# Redesigning a nanobody against an anti-sigma factor antagonist

The target is an anti-sigma factor antagonist from Streptomycetaceae.

Target sequence: MEQTLAVTLDQRGGLTVLTLVGDIDHDTRPLLDGLLTRLPDPPGRIRVDMRGVPFMDSAGLHFLVELRRRQTTSGADVPTLVGVQEQPAGVLQLSGLDALLGIAA

Starting nanobody, numbered sequentially along the chain: QVQLVESGGGLVQPGGSLRLSCVDSRSSFSDFIYNWYRQAPGKERELVAALIFNEATEYADSVKGRFTISRDNAKNTVYLQMRDLKPEDTAVYYCNLFNIHRLRTGPWGQGTQVTVSS

All structures and binding effects here are model predictions, and experiments could show something different.

Variant 1. F53Y/F98H adds a hydroxyl to a phenylalanine in the binder's CDR2 loop and replaces another, in CDR3, with histidine. The starting design, our first baseline, has no reliable placement on the target, so neither residue has known partners. Compared with it, the variant shows a predicted loss of affinity. Its placement is also uncertain, leaving no contacts to explain the loss.

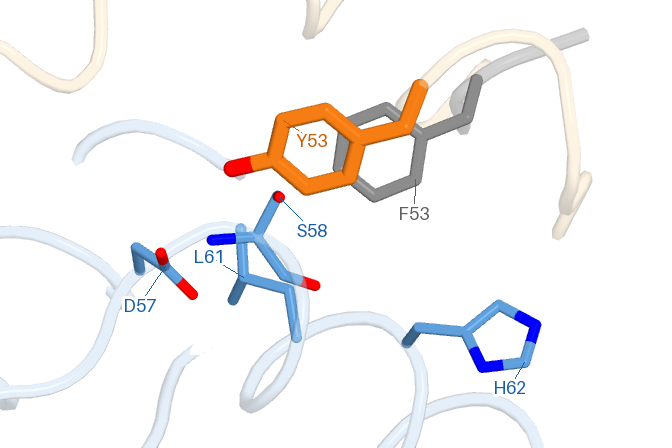
F53Y near target D57, S58, L61 and H62, with the old side chain in gray, the new one in orange and target residues in blue. The close-ups each come from a single predicted structure, whose polar contacts are dashed; only those that persist from model to model count as bonds in the text.

Variant 2. F98Y/L103P changes two CDR3 residues whose contacts are unresolved. Predicted binding goes down, and the binder still finds no clear position. Proline restricts the backbone and may distort the loop, but its effect cannot be separated from the tyrosine's.

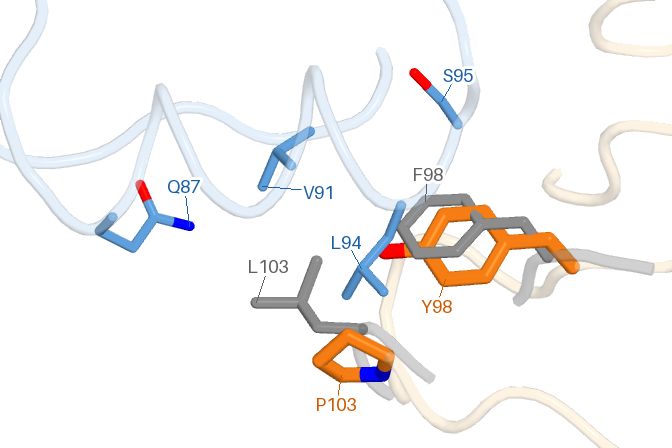
F98Y/L103P with target Q87, V91, L94 and S95.

Variant 3. F98W alone enlarges the CDR3 ring, which still has no assigned partner. The swap reduces predicted affinity. No dependable pose emerges to show why, but extra aromatic surface here does not appear to help.

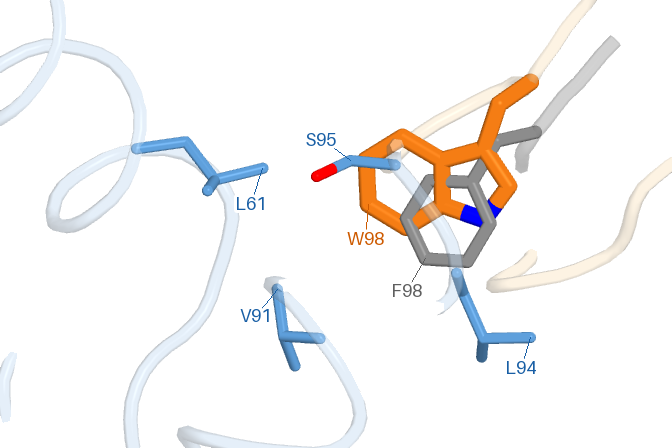
F98W with target L61, V91, L94 and S95.

Variant 4. F53K/Y59F/F98L adds a charge and removes a hydroxyl in CDR2, and trades the CDR3 ring for a branched chain. None of the old residues has established contacts. With these swaps, the binder is predicted to hold the target less firmly. Its position remains unresolved, as does the cause, and the starting design stays the baseline.

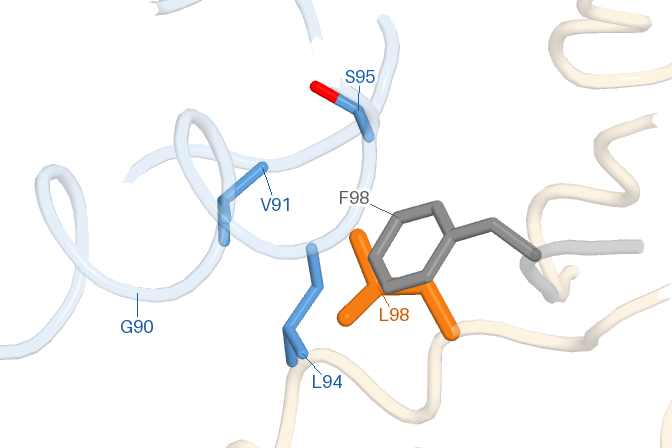
F98L with target G90, V91, L94 and S95.

Variant 5. Y59P/N99H puts proline in CDR2 and histidine in CDR3, again at positions without known partners. This variant is a keeper: it is predicted to bind better and becomes the baseline. The complex now has a credible pose, with binder P59 resting against target L100 and binder H99 making no consistent contact. Proline may offer a compact nonpolar surface while stiffening the backbone, though histidine could also help by shaping CDR3.

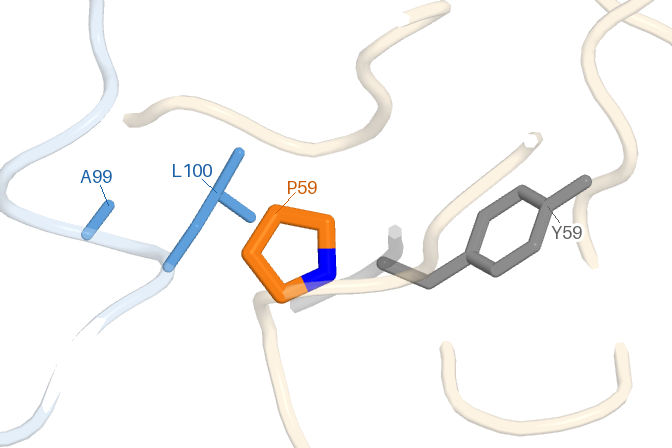
Y59P with target A99 and L100, the earlier binder superimposed on the variant's pose.

Variant 6. F53K/F98L/I100V alters three binder residues at the interface. F53 lies against target V65, F98 against target L61, L94 and S95, and I100 just grazes target S58. Relative to the baseline, the variant shows a large loss of predicted affinity, and its pose becomes unreliable. Removing two rings from a mostly nonpolar helical surface, and replacing one with a charge, is a plausible cause.

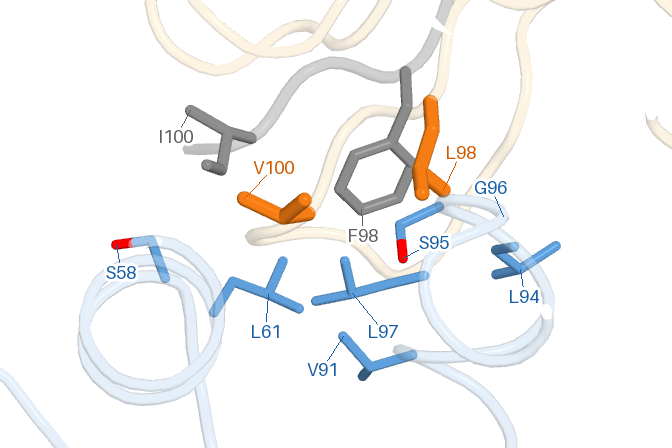
F98L/I100V overlaid on the baseline pose, with target S58, L61, V91, L94 and S95.

Variant 7. T105A/G106S changes the end of CDR3, where T105 touches target L94 and G106 has no regular partner. Predicted binding goes up, and both swaps join the baseline. Binder A105 still meets target L94, and binder S106 gains no lasting contact, so the contacts do not explain the gain. Alanine's methyl may be enough beside a leucine, or replacing glycine may steady the loop.

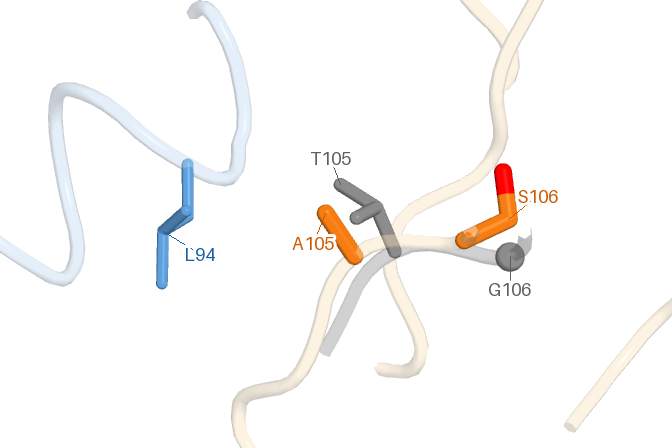
T105A/G106S with target L94.

Variant 8. N35K/I52L/F98W spans all three binder loops. N35, in CDR1, hydrogen-bonds to the backbone of target S95, I52 contacts target V65 and L100, and F98 covers target L61, L94 and S95. The combination sharply reduces predicted affinity, and the binder can no longer be placed reliably. A long, charged lysine may fail to reproduce asparagine's hydrogen bond, and tryptophan may crowd the same patch.

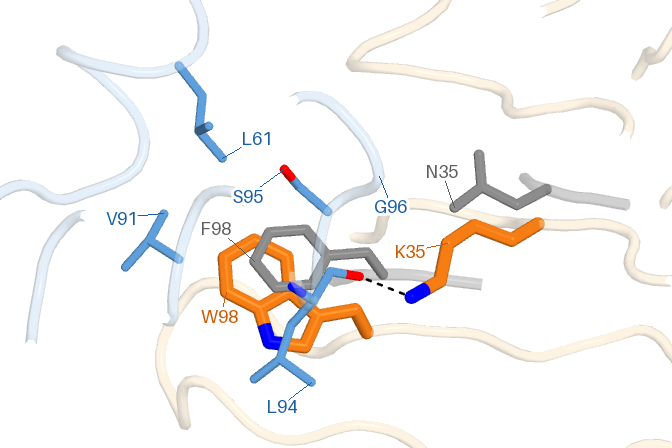
N35K/F98W with target L61, V91, L94, S95 and G96.

Variant 9. I52L takes one of those swaps alone, shifting the branch point of the CDR2 side chain that meets target V65 and L100. The binder is predicted to hold the target more firmly, and this becomes the baseline. Binder L52 keeps both partners and also reaches target L97, so leucine's shape probably fits this hydrophobic patch better. A useful swap can be hidden inside a losing combination.

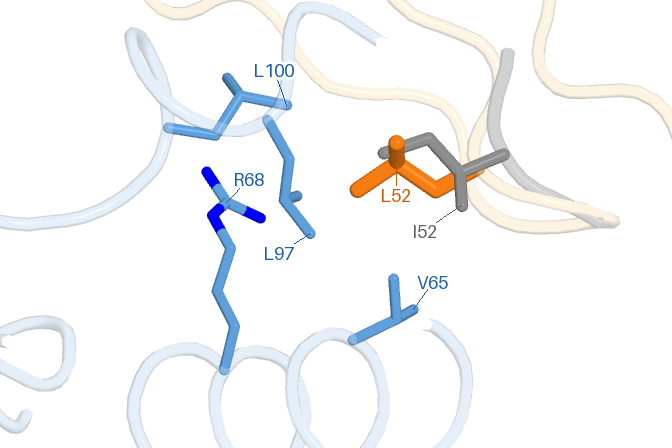
I52L with target V65, R68, L97 and L100.

Variant 10. I33V/F53Y/F98R trims a CDR1 residue that only brushes target S95 and changes two binder rings: F53, now against target H62 and V65, and F98, against target L61, L94 and S95. This variant is dropped, with far worse predicted binding and no trustworthy pose. Placing arginine's charge among leucines is a likely cost, although the other swaps may contribute.

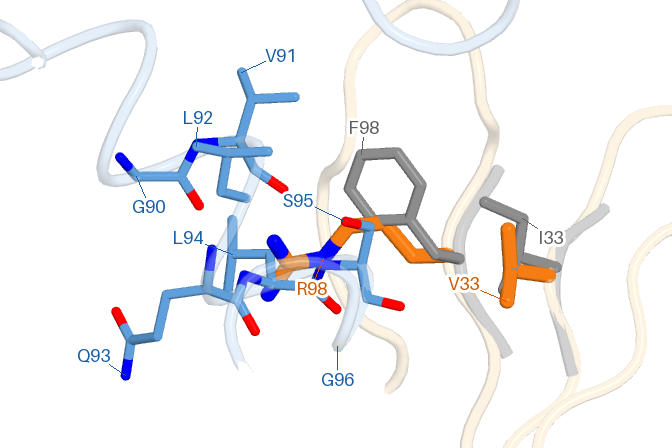
I33V/F98R overlaid on the baseline pose, with target G90 through G96.

Variant 11. N54E adds a negative charge at a CDR2 position with no stable target contact. Compared with the baseline, the binder shows essentially no change in predicted affinity. Glutamate finds no partner either, which probably explains why it matters so little. The baseline is unchanged.

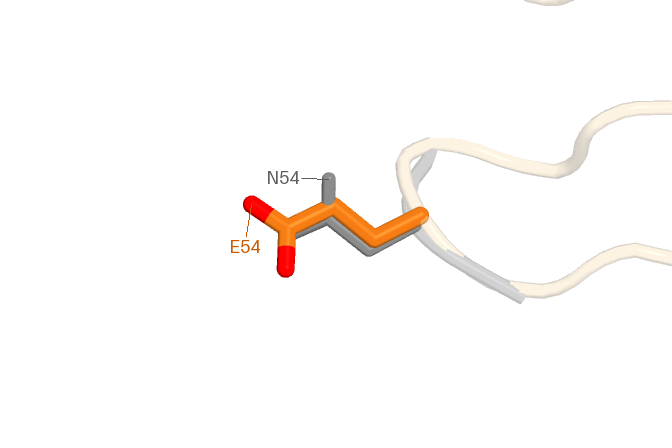
N54E, with no target residue close enough to draw.

Variant 12. N54E/E55D/T57A combines that swap with two more in CDR2. Binder E55 leans on target R69, while binder T57 hydrogen-bonds to target R68 and touches target L100. Predicted binding rises, and all three swaps are carried forward. Binder E54 remains unengaged, D55 keeps the contact with target R69 and adds a salt bridge to it, and A57 retains target L100 while giving up the hydrogen bond. Since N54E alone is neutral, the other two are the likelier contributors, perhaps because the shorter acid lines up better with the arginine.

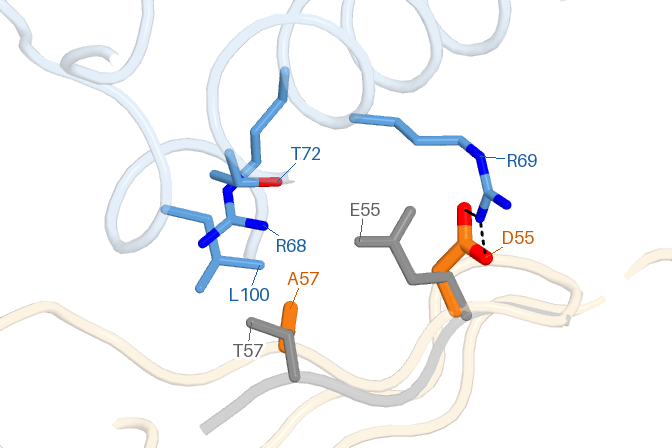
E55D/T57A with target R68, R69, T72 and L100.

Variant 13. A56Y places a large ring between binder D55 and A57, where alanine makes no persistent target contact. The swap lowers predicted affinity. Tyrosine does not engage the target either, so the contacts offer no explanation. Its bulk might disturb the turn that positions its neighbors.

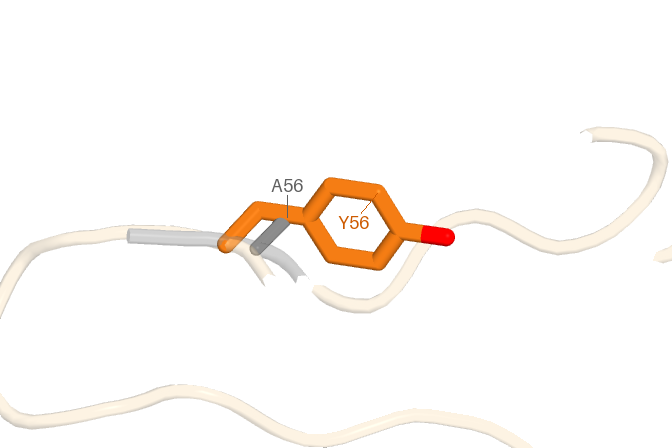
A56Y, with no target residue near enough to show.

Variant 14. F53L replaces the CDR2 ring lying against target H62 and V65. With leucine, the binder is expected to hold the target less firmly. L53 keeps only target H62. Binder D55 also loses its packing against target R69, and binder A57 and P59 leave target L100. Binder E58 gains packing and a salt bridge with target R68, apparently without making up the difference. The ring seems to help seat all of CDR2.

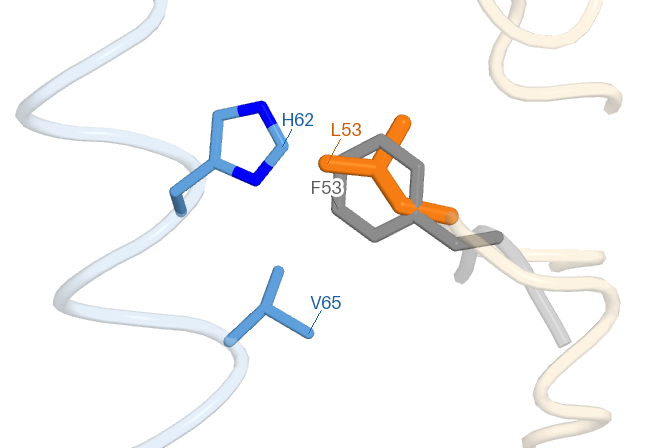
F53L with target H62 and V65.

Variant 15. A50N/F98T introduces two polar side chains into the binder. A50, in CDR2, lightly touches target L100, and F98 sits on target L61, L94 and S95. This is one to drop: predicted binding is far worse, and the pose is no longer well defined. Threonine probably leaves much of the ring's space empty, while asparagine may be a poor neighbor for the target leucine.

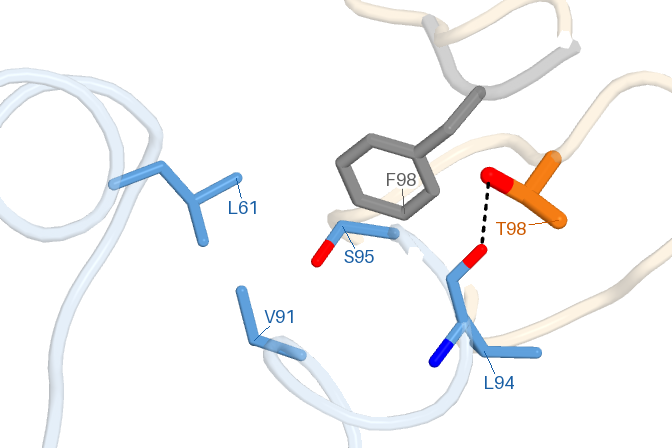
F98T with target L61, V91, L94 and S95.

Variant 16. L103N puts a similarly sized amide in place of the CDR3 leucine that contacts target D57 and V91. Against the baseline, the binder shows a large predicted loss of affinity. N103 only skims target Q87, V91 and L94. Over in CDR2, D55 loses its packing with target R69, and A57 and P59 lose target L100, although binder E58 forms a salt bridge with target R68. The leucine may be a nonpolar anchor that sets the angle of the whole binder.

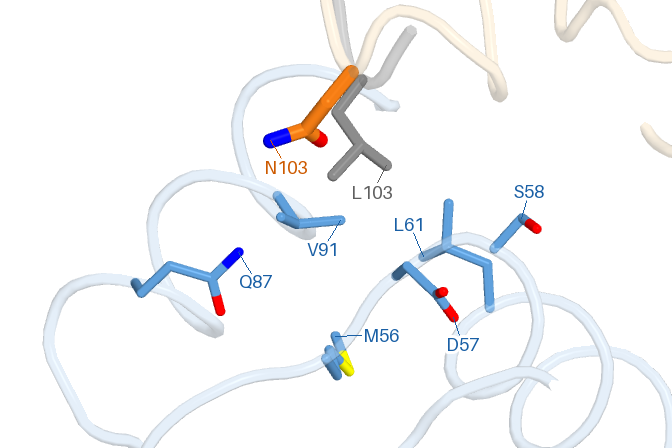
L103N with target M56, D57, S58, L61, Q87 and V91.

Variant 17. L52I/P59Y restores two original CDR2 residues. Binder L52 contacts target V65, L97 and L100, and binder P59 also meets target L100. Predicted binding falls. I52 retains only target V65, and Y59 has no consistent partner. Packing is also lost between binder D55, A57 and I100 and target R69, L100 and L61, respectively. In exchange, binder F53 reaches target L61, and binder E58 engages target R68 and L100. The rearranged interface probably fits the hydrophobic patch less well, in keeping with the earlier gain from I52L alone.

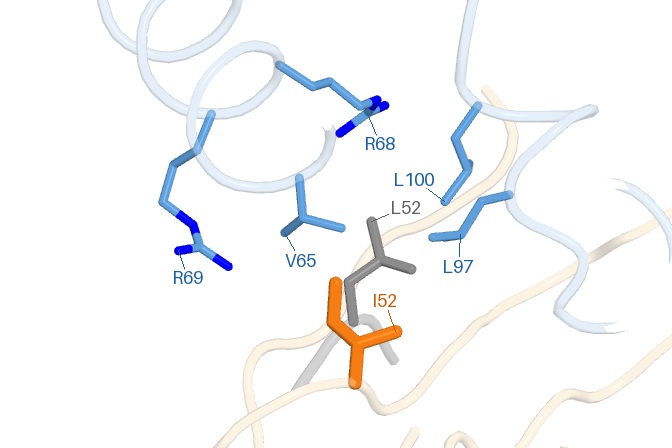
L52I with target V65, R68, R69, L97 and L100.

Variant 18. H101Q/L103T changes two CDR3 residues: H101, which hydrogen-bonds to target S58, and L103, which rests on target D57 and V91. The pair greatly reduces predicted affinity. Q101 preserves the hydrogen bond, but T103 keeps only target D57. Binder I100 loses target H62 and binder A105 loses target L94, while binder framework residue L47 picks up target G96. Given the result of L103N, losing the leucine is the likelier cause, though H101Q is never tested alone.

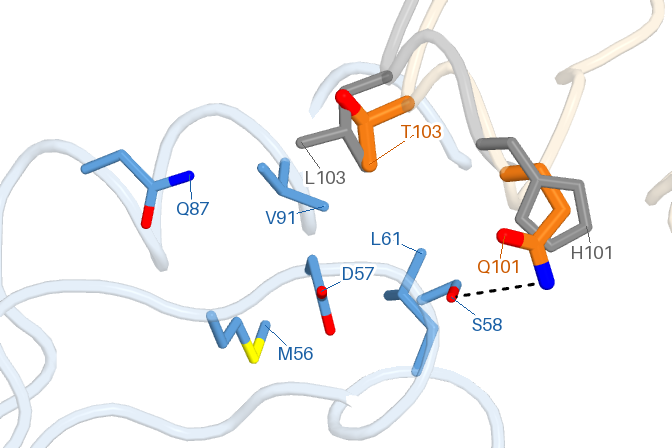
H101Q/L103T with target M56, D57, S58, L61, Q87 and V91.

The best design overall is variant 12, which carries I52L/N54E/E55D/T57A/Y59P/N99H/T105A/G106S. It is predicted to bind far better than the starting nanobody, and its interface is modelled with confidence.

Final sequence: QVQLVESGGGLVQPGGSLRLSCVDSRSSFSDFIYNWYRQAPGKERELVAALLFEDAAEPADSVKGRFTISRDNAKNTVYLQMRDLKPEDTAVYYCNLFHIHRLRASPWGQGTQVTVSS

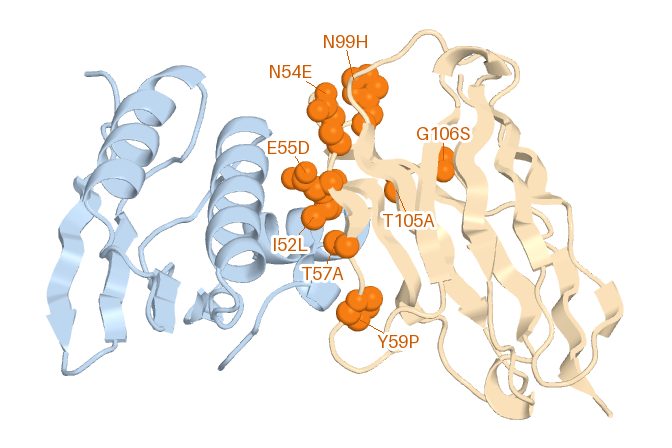
The whole final complex, with the target in pale blue, the binder in pale orange and side chains that differ from the start as orange spheres.

The predictions favor a binder that covers this target's nonpolar helical surface with well-fitted hydrophobic side chains. In CDR3, that means phenylalanine at 98 against target L61, L94 and S95, and leucine at 103 against target D57 and V91. Binder I100 adds packing with target S58, L61 and H62, and binder A105 with target L94. In CDR2, leucine is preferred at 52 to span target V65, L97 and L100, and phenylalanine at 53 to cover target H62 and V65. The binder's compact A57 and P59, together with its framework L47, gather around target L100.

A few polar links complete the modelled interface: binder N35 to the backbone of target S95, binder H101 to target S58, and a short acid at binder position 55 to target R69.

The predictions argue against polar side chains at binder position 103, leucine at 53 and a bulky ring at 56. They also favor leaving binder F98 alone, since every variant that replaces it fares worse, although only tryptophan is tested by itself. Finally, they discourage trading packing for a salt bridge: each variant that newly pairs binder E58 with target R68 also sheds packing elsewhere and is predicted to bind more weakly.